# Mutating an antibody Fv against a bacterial thioredoxin domain

The target, a bacterial thioredoxin domain-containing protein or one domain of it: MIPDYTESNFAGIEHGNGVAVIRFHAPWCEPCRRSEHLFDEAVTLFPAAVRAGKVNVMQAPVLAAKYAVWGLPVVLIFKDGREFARISGPQTASVFGEAVHDALL

The starting antibody Fv: VH: QVQLVQSGAEVKKPGASVKVSCKASGYTFTDLYMHWVRQAPGQGLEWMGWIYPGIGVTNYAQKFQGRVTMTRDTSISTAYMELSRLRSDDTAVYYCARNGGGFLSPAAFSLGYWGQGTLVTVSS VL: DIQMTQSPSSLSASVGDRVTITCRASQSIYNYLNWYQQKPGKAPKLLIYAASSLQSGVPSRFSGSGSGTDFTLTISSLQPEDFATYYCQQGYSPTATFGQGTKVEIK

In silico complex, binder last:
């Protein structure tokens, strides 16, 4: 089960160590709805140490603005609490996997 | 109603700087991006960047990186755009524009409300 | 950066004509395409967001269609107040890129 984050519980991502993969989305976002299964599939393939999460921008607008979310979906990859990479739009599991591999190096 | 009221026209010499203001009303100023877009005479629209007034985060078009500074004063709901080392080809109308809405709809990714524009003329 | 190309650059039309303007993105922007109208001496006005959603207060003769890379703005029956320049703009990436504009003139 992929956890949901808001401003109230995102501190573990921003102050944590290791790699975290965070998907920003909205219920009204058609590309988000069509592509959620691709992200969910990719998460099942990540190494166990890699955290995954989702942010609904309707419920976390300040967090979305902080990370310059413009256009959805967008996946941010955090390394040691800082943005390492950003993947815009619907993407395949291999795109996410490659980005995670790069972050682990 | 949402209003964006900009400062008046400016005449500048090459090498100078200009600072244009945009006073916002009718919404919570800190909640939405403010964009700056310019238009040279007879030309199209050119995006310069945005600021998120809540925390002051900015994003600039690469063409203007190093010459533009976007700031705000949240106590008076006012955004500012400063352009330095002016050249004659910086002569344009400068607009501020707010997102069409918050993250409740896809209007969030549009420029829904515009200021009246500020003519900046750069001439020797 | 995502490049936005409008076609035509200008057109002449008569009141009552059906007018079609196209916009092409250099990569898929899904439905994140906005249309603006600008009259001389005025700020741009948002007409359509998310490719096909009509902004409040915009007459129903304006419509938008398309997704991916190819988008169309249609004015079903041109009115005197519709003579203006129209811009598309992508809302997909943080850099809000505009098309070069299409000027609609009286024939």
């Amino acid at each position: 089960m992929i956890p949901d984050y808001t401003e109230s519980n995102f501190a573990g991502i921003e102050h944590g160590n290791g790699v975290a993969v965070i998907r920003f989305h909205a219920p009204w976002c058609e590309p988000c709805r069509r592509s959620e299964h691709l992200f969910d599939e990719a998460v099942t393939l990540f190494p166990a140490a890699v955290r995954a999460g989702k942010v609904n921008v309707m419920q976390a607008p300040v967090l979305a603005a902080k990370y310059a979310v413009w256009g959805l979906p967008v996946v941010l990859i955090f390394k040691d609490g800082r943005e390492f990479a950003r993947i815009s739009g619907p993407q395949t599991a291999s795109v996410f996997g490659e980005a995670v591999h790069d972050a682990l190096l | 109603q949402v209003q964006l009221v900009q400062s008046g026209a400016e005449v500048k010499k090459p090498g100078a700087s200009v600072k244009v203001s945009c006073k916002a009303s009718g919404y919570t100023f800190t909640d939405l991006y403010m964009h700056w877009v310019r238009q040279a005479p007879g030309q199209g629209l050119e995006w310069m960047g945005w600021i998120y007034p809540g925390i002051g985060v900015t994003n600039y078009a690469q063409k203007f990186q190093g010459r533009v500074t976007m700031t705000r004063d949240t106590s008076i709901s006012t955004a500012y755009m400063e352009l330095s080392r002016l050249r004659s080809d910086d002569t344009a109308v400068y607009y501020c524009a707010r997102n069409g809405g918050g993250f409740l709809s896809p209007a969030a990714f549009s420029l829904g409300y515009w200021g009246q524009g500020t003519l900046v003329t750069v001439s020797s | 950066d995502i490049q936005m190309t409008q076609s035509p650059s200008s057109l002449s039309a008569s009141v009552g004509d059906r007018v079609t303007i196209t916009c092409r993105a250099s990569q898929s922007i899904y439905n994140y395409l906005n249309w603006y109208q600008q009259k001389p001496g005025k700020a741009p006005k948002l007409l359509i967001y998310a490719a096909s959603s009509l902004q409040s207060g915009v007459p129903s003769r304006f419509s938008g269609s398309g997704s991916g890379t190819d988008f169309t703005l249609t004015i079903s029956s041109l009115q005197p107040e519709d003579f203006a320049t129209y811009y598309c703009q992508q809302g997909y990436s943080p850099t809000a890129t505009f098309g070069q504009g299409t000027k609609v003139e009286i024939k």

The site spans target loops (W28, C29, V57, M58, A68 to L72, G89, P90), helices (P31, R34, P61, V62, A64 to K66) and strands (R86, S88). HC and LC mark the binder's heavy and light chains, and unmarked residues are the target's. Numbering is sequential along each chain.

All structures and binding effects here are computed, and none has been tested experimentally. Each round compares one mutation with the parent, the best design so far.

## Round 1: HC S to I at position 105

HC S105, in CDR-H3, only grazes W28. What does isoleucine do here?

Result: The variant is predicted to bind far worse, and no reliable pose emerges. A bulky, branched side chain may distort the loop.

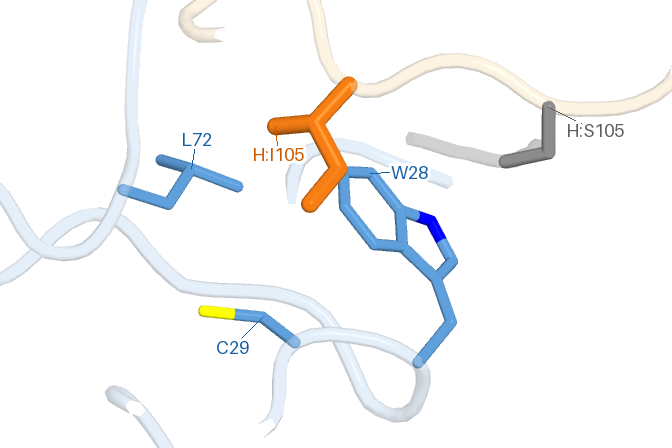
HC S to I at position 105, overlaid on the parent's pose near W28, C29 and L72, with the old side chain gray, the new orange and target residues blue. Only one of the repeated predictions is pictured each time, with dashes for its possible hydrogen bonds; only those that persist from model to model count as bonds in the text.

## Round 2: LC G to S at position 91

The backbone of LC G91, in CDR-L3, hydrogen-bonds to W70. How does serine compare?

Result: Predicted binding is about the same, so the parent stays. Serine keeps the bond and rests against W70, while LC P94 loses that contact, perhaps an even trade.

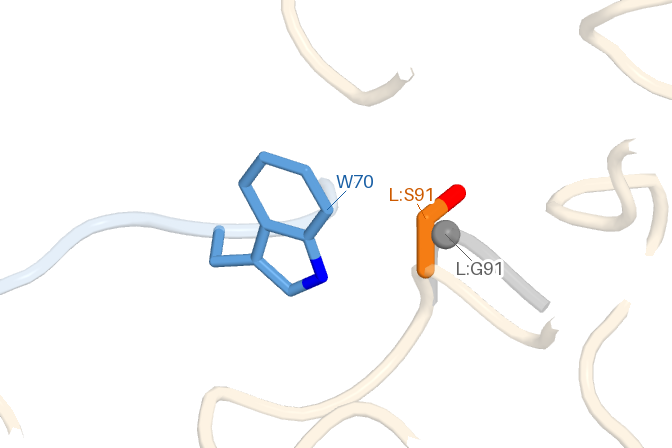
LC G to S at position 91, beside W70.

## Round 3: HC L to P at position 104

HC L104, in CDR-H3, lies against M58. What happens with proline?

Result: This mutation is expected to hurt badly, and the complex cannot be modeled confidently. Proline restricts the backbone and removes its NH, possibly disturbing the loop.

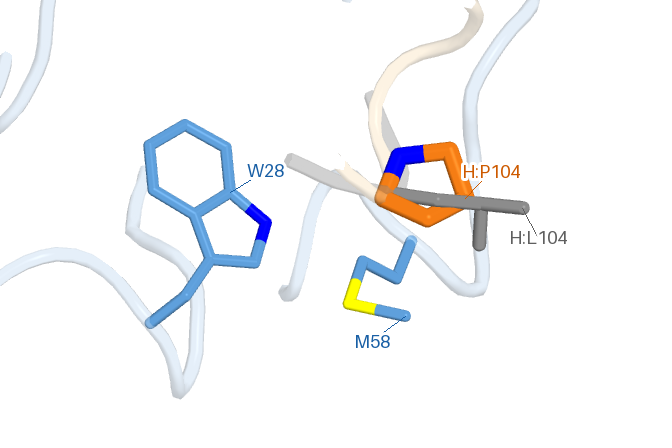
HC L to P at position 104, near W28 and M58.

## Round 4: HC L to I at position 104

How does isoleucine, an isomer of leucine, fare at the same M58 contact?

Result: It underperforms in silico, with an uncertain pose. Isoleucine branches right beside the backbone, so it too may constrain the loop.

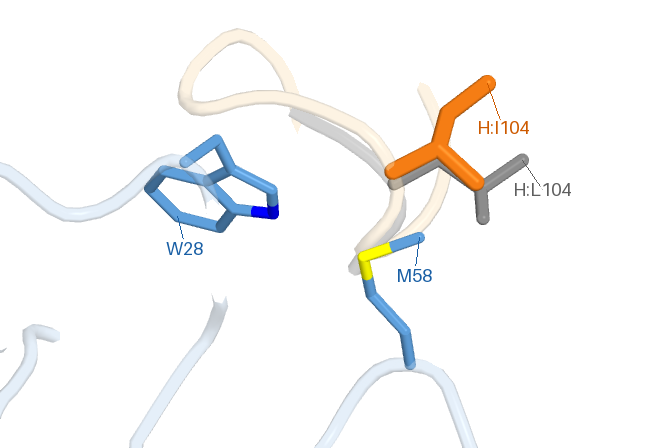
HC L to I at position 104, near W28 and M58.

## Round 5: LC P to V at position 94

LC P94, in CDR-L3, leans on W70. What does valine change?

Result: Predicted binding hardly moves, and proline stays. Valine also touches W70, suggesting that either compact nonpolar residue serves.

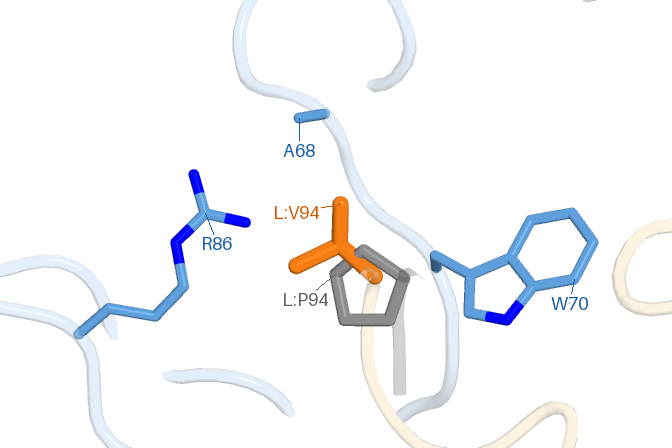
LC P to V at position 94, with A68, W70 and R86.

## Round 6: LC T to P at position 95

LC T95, in CDR-L3, makes no consistent target contact. What is the effect of proline?

Result: The variant is predicted to bind better and becomes the parent. Proline makes no consistent contact either, and LC S93 loses its backbone hydrogen bond to W70. Contacts do not explain the gain, though proline may stiffen the loop usefully.

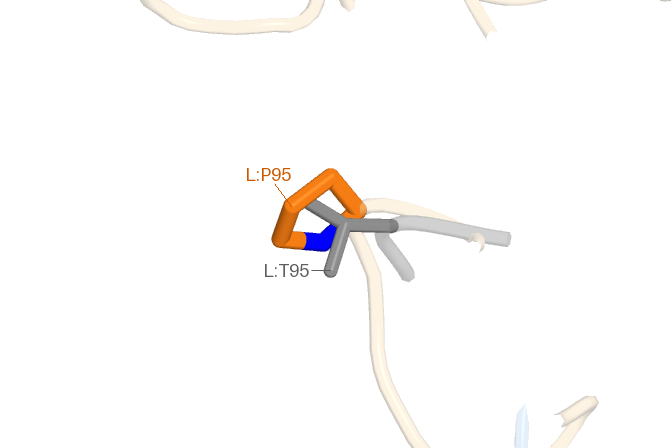
LC T to P at position 95, with no target residue close enough to draw.

## Round 7: HC F to Y at position 109

HC F109, in CDR-H3, nestles among W28, W70, G71 and L72. What does adding a hydroxyl do?

Result: Tyrosine is predicted to bind far more weakly, with no dependable pose. Burying a hydroxyl without a partner in this largely nonpolar pocket is probably costly.

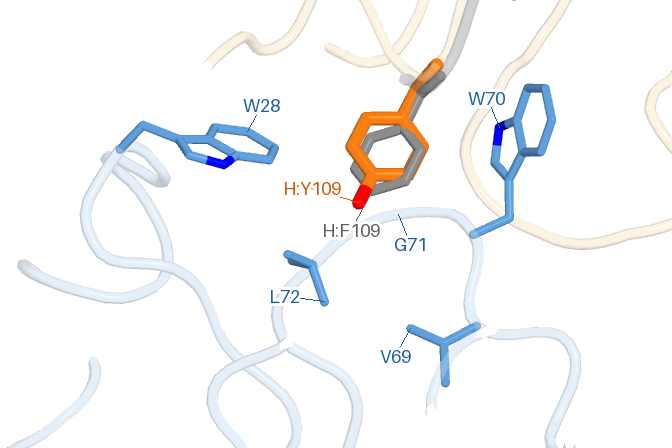
HC F to Y at position 109, among W28 and V69 to L72.

## Round 8: HC F to W at position 109

How does tryptophan compare in phenylalanine's place against W28 and W70 to L72?

Result: It is expected to hurt. Tryptophan keeps those contacts and reaches V69, but its larger ring may fit less comfortably.

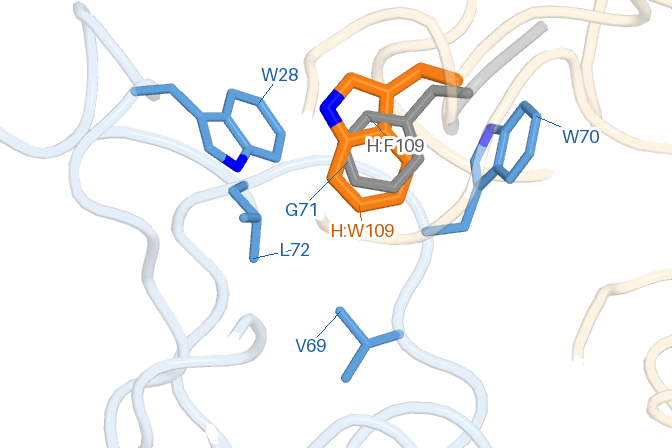
HC F to W at position 109, among W28 and V69 to L72.

## Round 9: LC A to K at position 96

LC A96, in CDR-L3, sits against W70. What follows from lysine?

Result: The variant is predicted to bind much worse and yields no trustworthy pose. A long, charged side chain probably finds too little room beside W70.

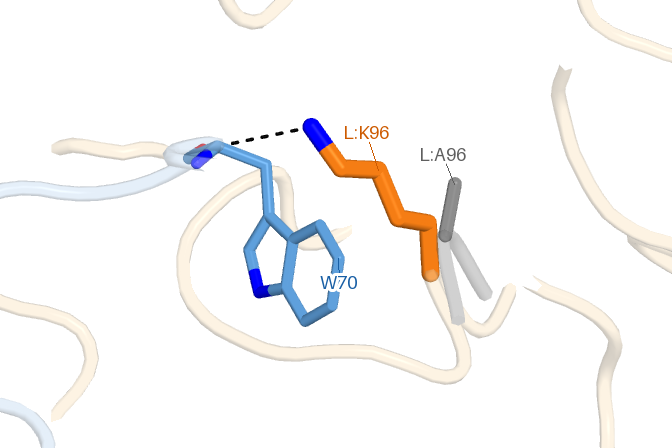
LC A to K at position 96, beside W70.

## Round 10: HC Y to F at position 33

HC Y33, in CDR-H1, touches A65 and W70 and hydrogen-bonds to the V69 backbone. What happens without its hydroxyl?

Result: Little change in binding is predicted, and tyrosine is retained. Phenylalanine keeps only the A65 contact, so the hydrogen bond may barely repay the cost of removing water from the hydroxyl.

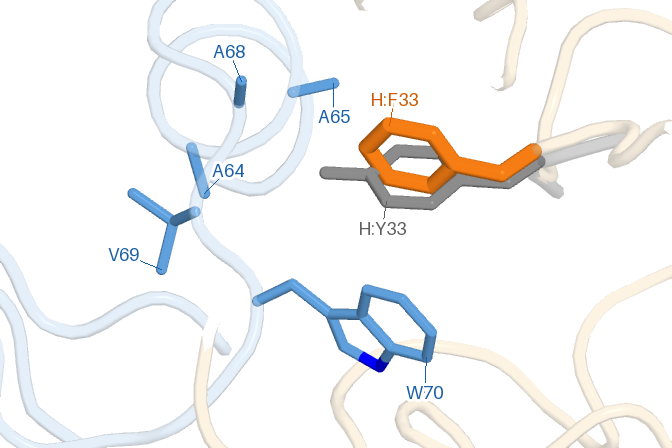
HC Y to F at position 33, with A64, A65, A68, V69 and W70.

## Round 11: HC F to H at position 109

HC F109 contacts W28 and W70 to L72. How does histidine's ring do there?

Result: It underperforms severely in silico, leaving the pose unresolved. As with tyrosine, polarity is the likely problem.

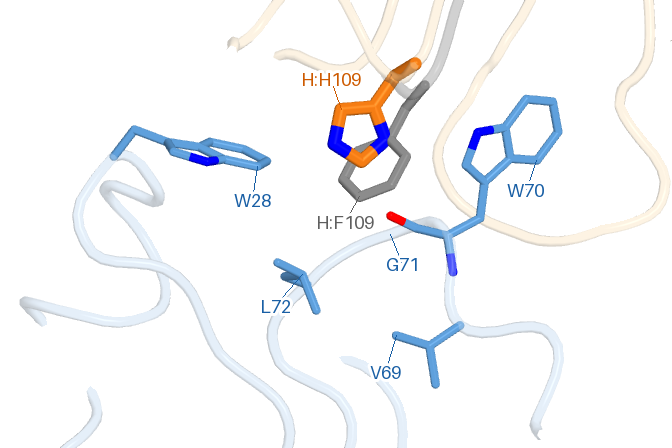
HC F to H at position 109, among W28 and V69 to L72.

## Round 12: LC G to E at position 91

In this parent, LC G91 just brushes W70 and G71. What does glutamate bring?

Result: Weaker binding is predicted. Glutamate and HC W47 now touch W70, but HC Y33 and HC H35 lose it, and HC F109 loses G71. Larger than serine and charged, glutamate may unsettle the packing around W70.

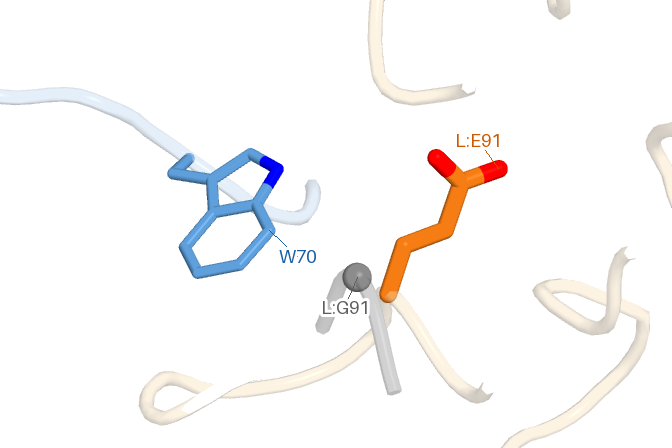
LC G to E at position 91, beside W70.

## Round 13: HC F to I at position 109

What if isoleucine replaces the ring that meets W28 and W70 to L72?

Result: The mutation is expected to hurt. Isoleucine reaches only W70, and the pose shifts. HC W47, HC A107 and HC A108 gain contacts, while HC Y33 and HC H35 leave W70 and the V69 hydrogen bond breaks. Nonpolar character without a flat ring seems insufficient.

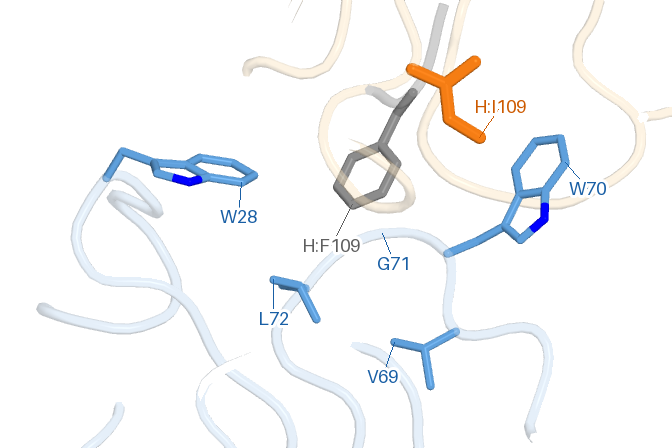
HC F to I at position 109, among W28 and V69 to L72.

## Round 14: HC L to Y at position 104

HC L104 still rests on M58. How does tyrosine fare?

Result: It outperforms leucine in silico and is carried forward. The contact remains M58, whose sulfur-bearing side chain may suit an aromatic ring. Like leucine, tyrosine also leaves the backbone freer than proline or isoleucine does.

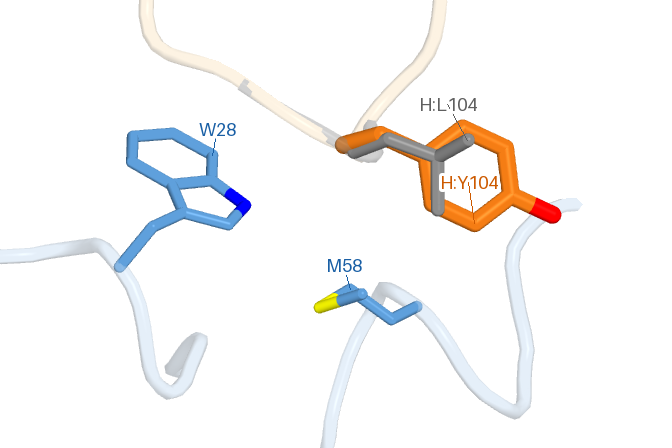
HC L to Y at position 104, near W28 and M58.

## Round 15: HC F to K at position 109

What does lysine do in place of HC F109, against W28 and W70 to L72?

Result: Far weaker binding is predicted, and no convincing pose is found. A charge probably suits this greasy pocket as poorly as the polar rings do.

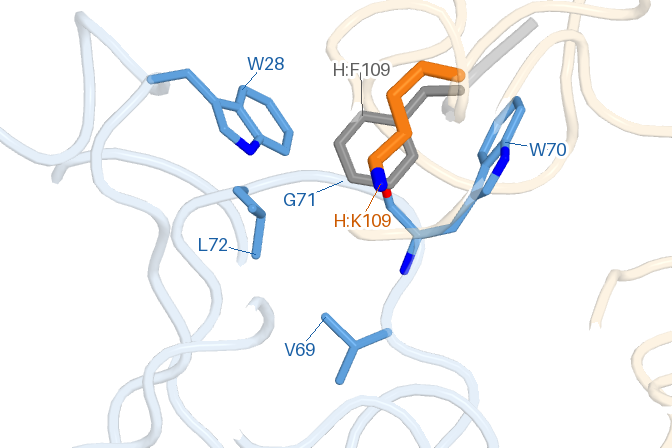
HC F to K at position 109, among W28 and V69 to L72.

## Round 16: HC F to L at position 103

HC F103, in CDR-H3, covers V57, P61, A64 and V69, and its backbone hydrogen-bonds to W28. How does leucine compare?

Result: This variant is predicted to bind far worse. Leucine holds only P61, and the W28 bond passes to HC Y104. HC Y33 loses W70 and its V69 bond, although HC W47 and LC A96 gain W70. Leucine likely underfills this hydrophobic patch.

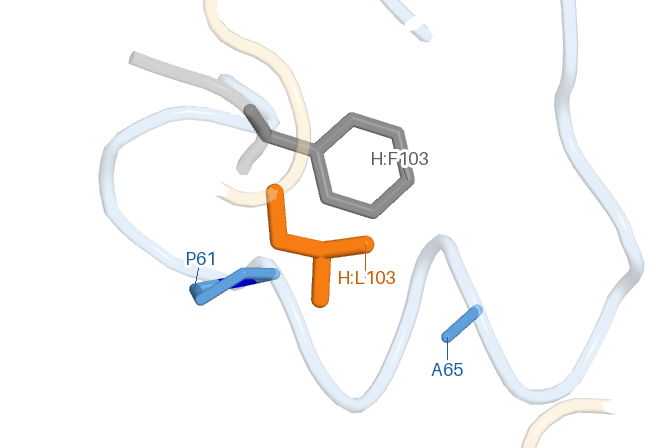
HC F to L at position 103, near P61 and A65, with the old binder overlaid on the new pose.

## Round 17: HC F to W at position 103

What does tryptophan do where HC F103 meets V57, P61, A64 and V69 and bonds to W28?

Result: It is predicted to bind more tightly and becomes the parent. Tryptophan keeps all of these and adds A65, probably filling the patch better. Elsewhere, HC F109 reaches V69, and the backbones of LC Q90 and LC G91 hydrogen-bond to W70 and G71, respectively.

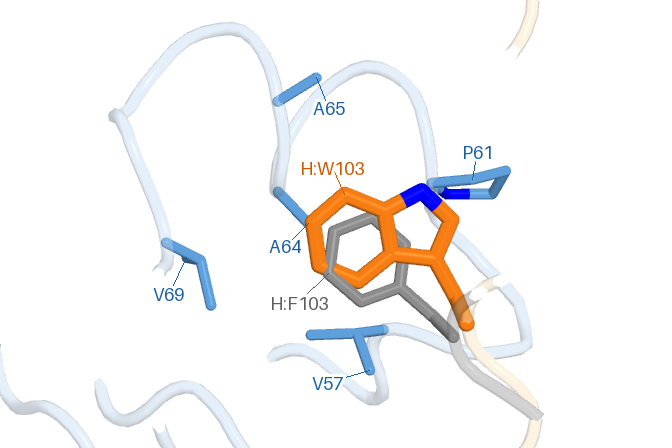
HC F to W at position 103, with V57, P61, A64, A65 and V69.

## Round 18: LC A to L at position 96

LC A96 touches W70. What is the effect of leucine?

Result: It is expected to hurt greatly, so alanine stays. Leucine still touches W70, which gains an HC N99 contact and an LC G91 backbone bond, but the contacts gained elsewhere in round 17 vanish. Since lysine also fares poorly, size is the likely obstacle.

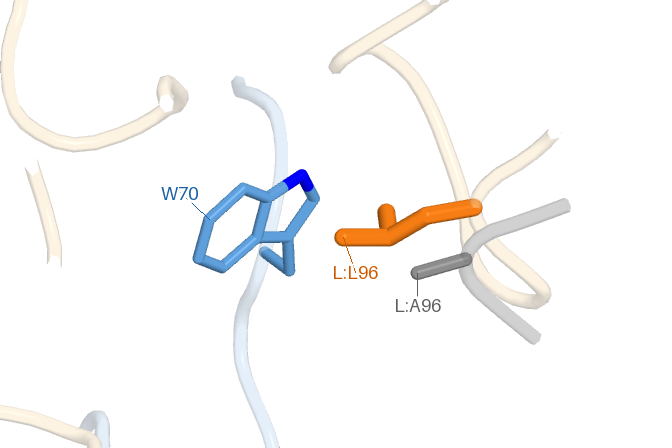
LC A to L at position 96, beside W70.

## The final design

The best design, from round 17: VH: QVQLVQSGAEVKKPGASVKVSCKASGYTFTDLYMHWVRQAPGQGLEWMGWIYPGIGVTNYAQKFQGRVTMTRDTSISTAYMELSRLRSDDTAVYYCARNGGGWYSPAAFSLGYWGQGTLVTVSS VL: DIQMTQSPSSLSASVGDRVTITCRASQSIYNYLNWYQQKPGKAPKLLIYAASSLQSGVPSRFSGSGSGTDFTLTISSLQPEDFATYYCQQGYSPPATFGQGTKVEIK

It carries LC T to P at position 95, HC L to Y at position 104 and HC F to W at position 103. It is predicted to bind far better than the start, with a confidently modeled interface.

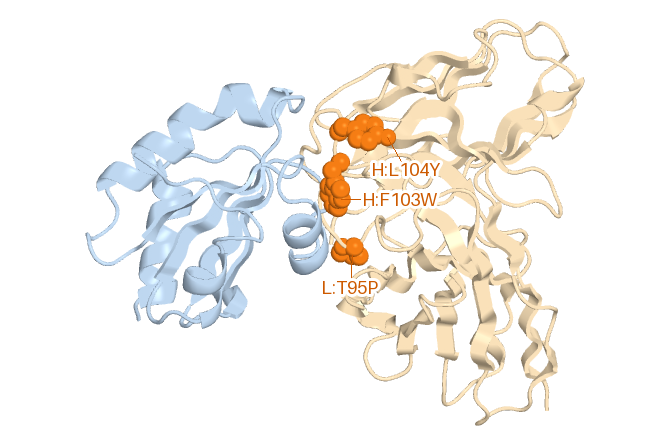
The final complex, with the target pale blue, the binder pale orange and the mutated side chains as orange spheres.

## What this target wants

The predictions favor a large aromatic at HC 103, with tryptophan spanning V57, P61, A64, A65 and V69. At HC 109, among W28 and V69 to L72, phenylalanine beats every replacement tried, especially tyrosine, histidine and lysine.

W70 is the modeled hub, surrounded by both chains and hydrogen-bonded to the CDR-L3 backbone. Small neighbors are favored: alanine at LC 96, glycine or serine at LC 91, and proline or valine at LC 94. Bulk or charge at LC 91 and LC 96 is best avoided.

The models also prefer proline at LC 95 and tyrosine at HC 104, and accept tyrosine or phenylalanine at HC 33. They disfavor proline at HC 104 and isoleucine at HC 104 or HC 105, possibly because these disturb the loop that presents both key rings.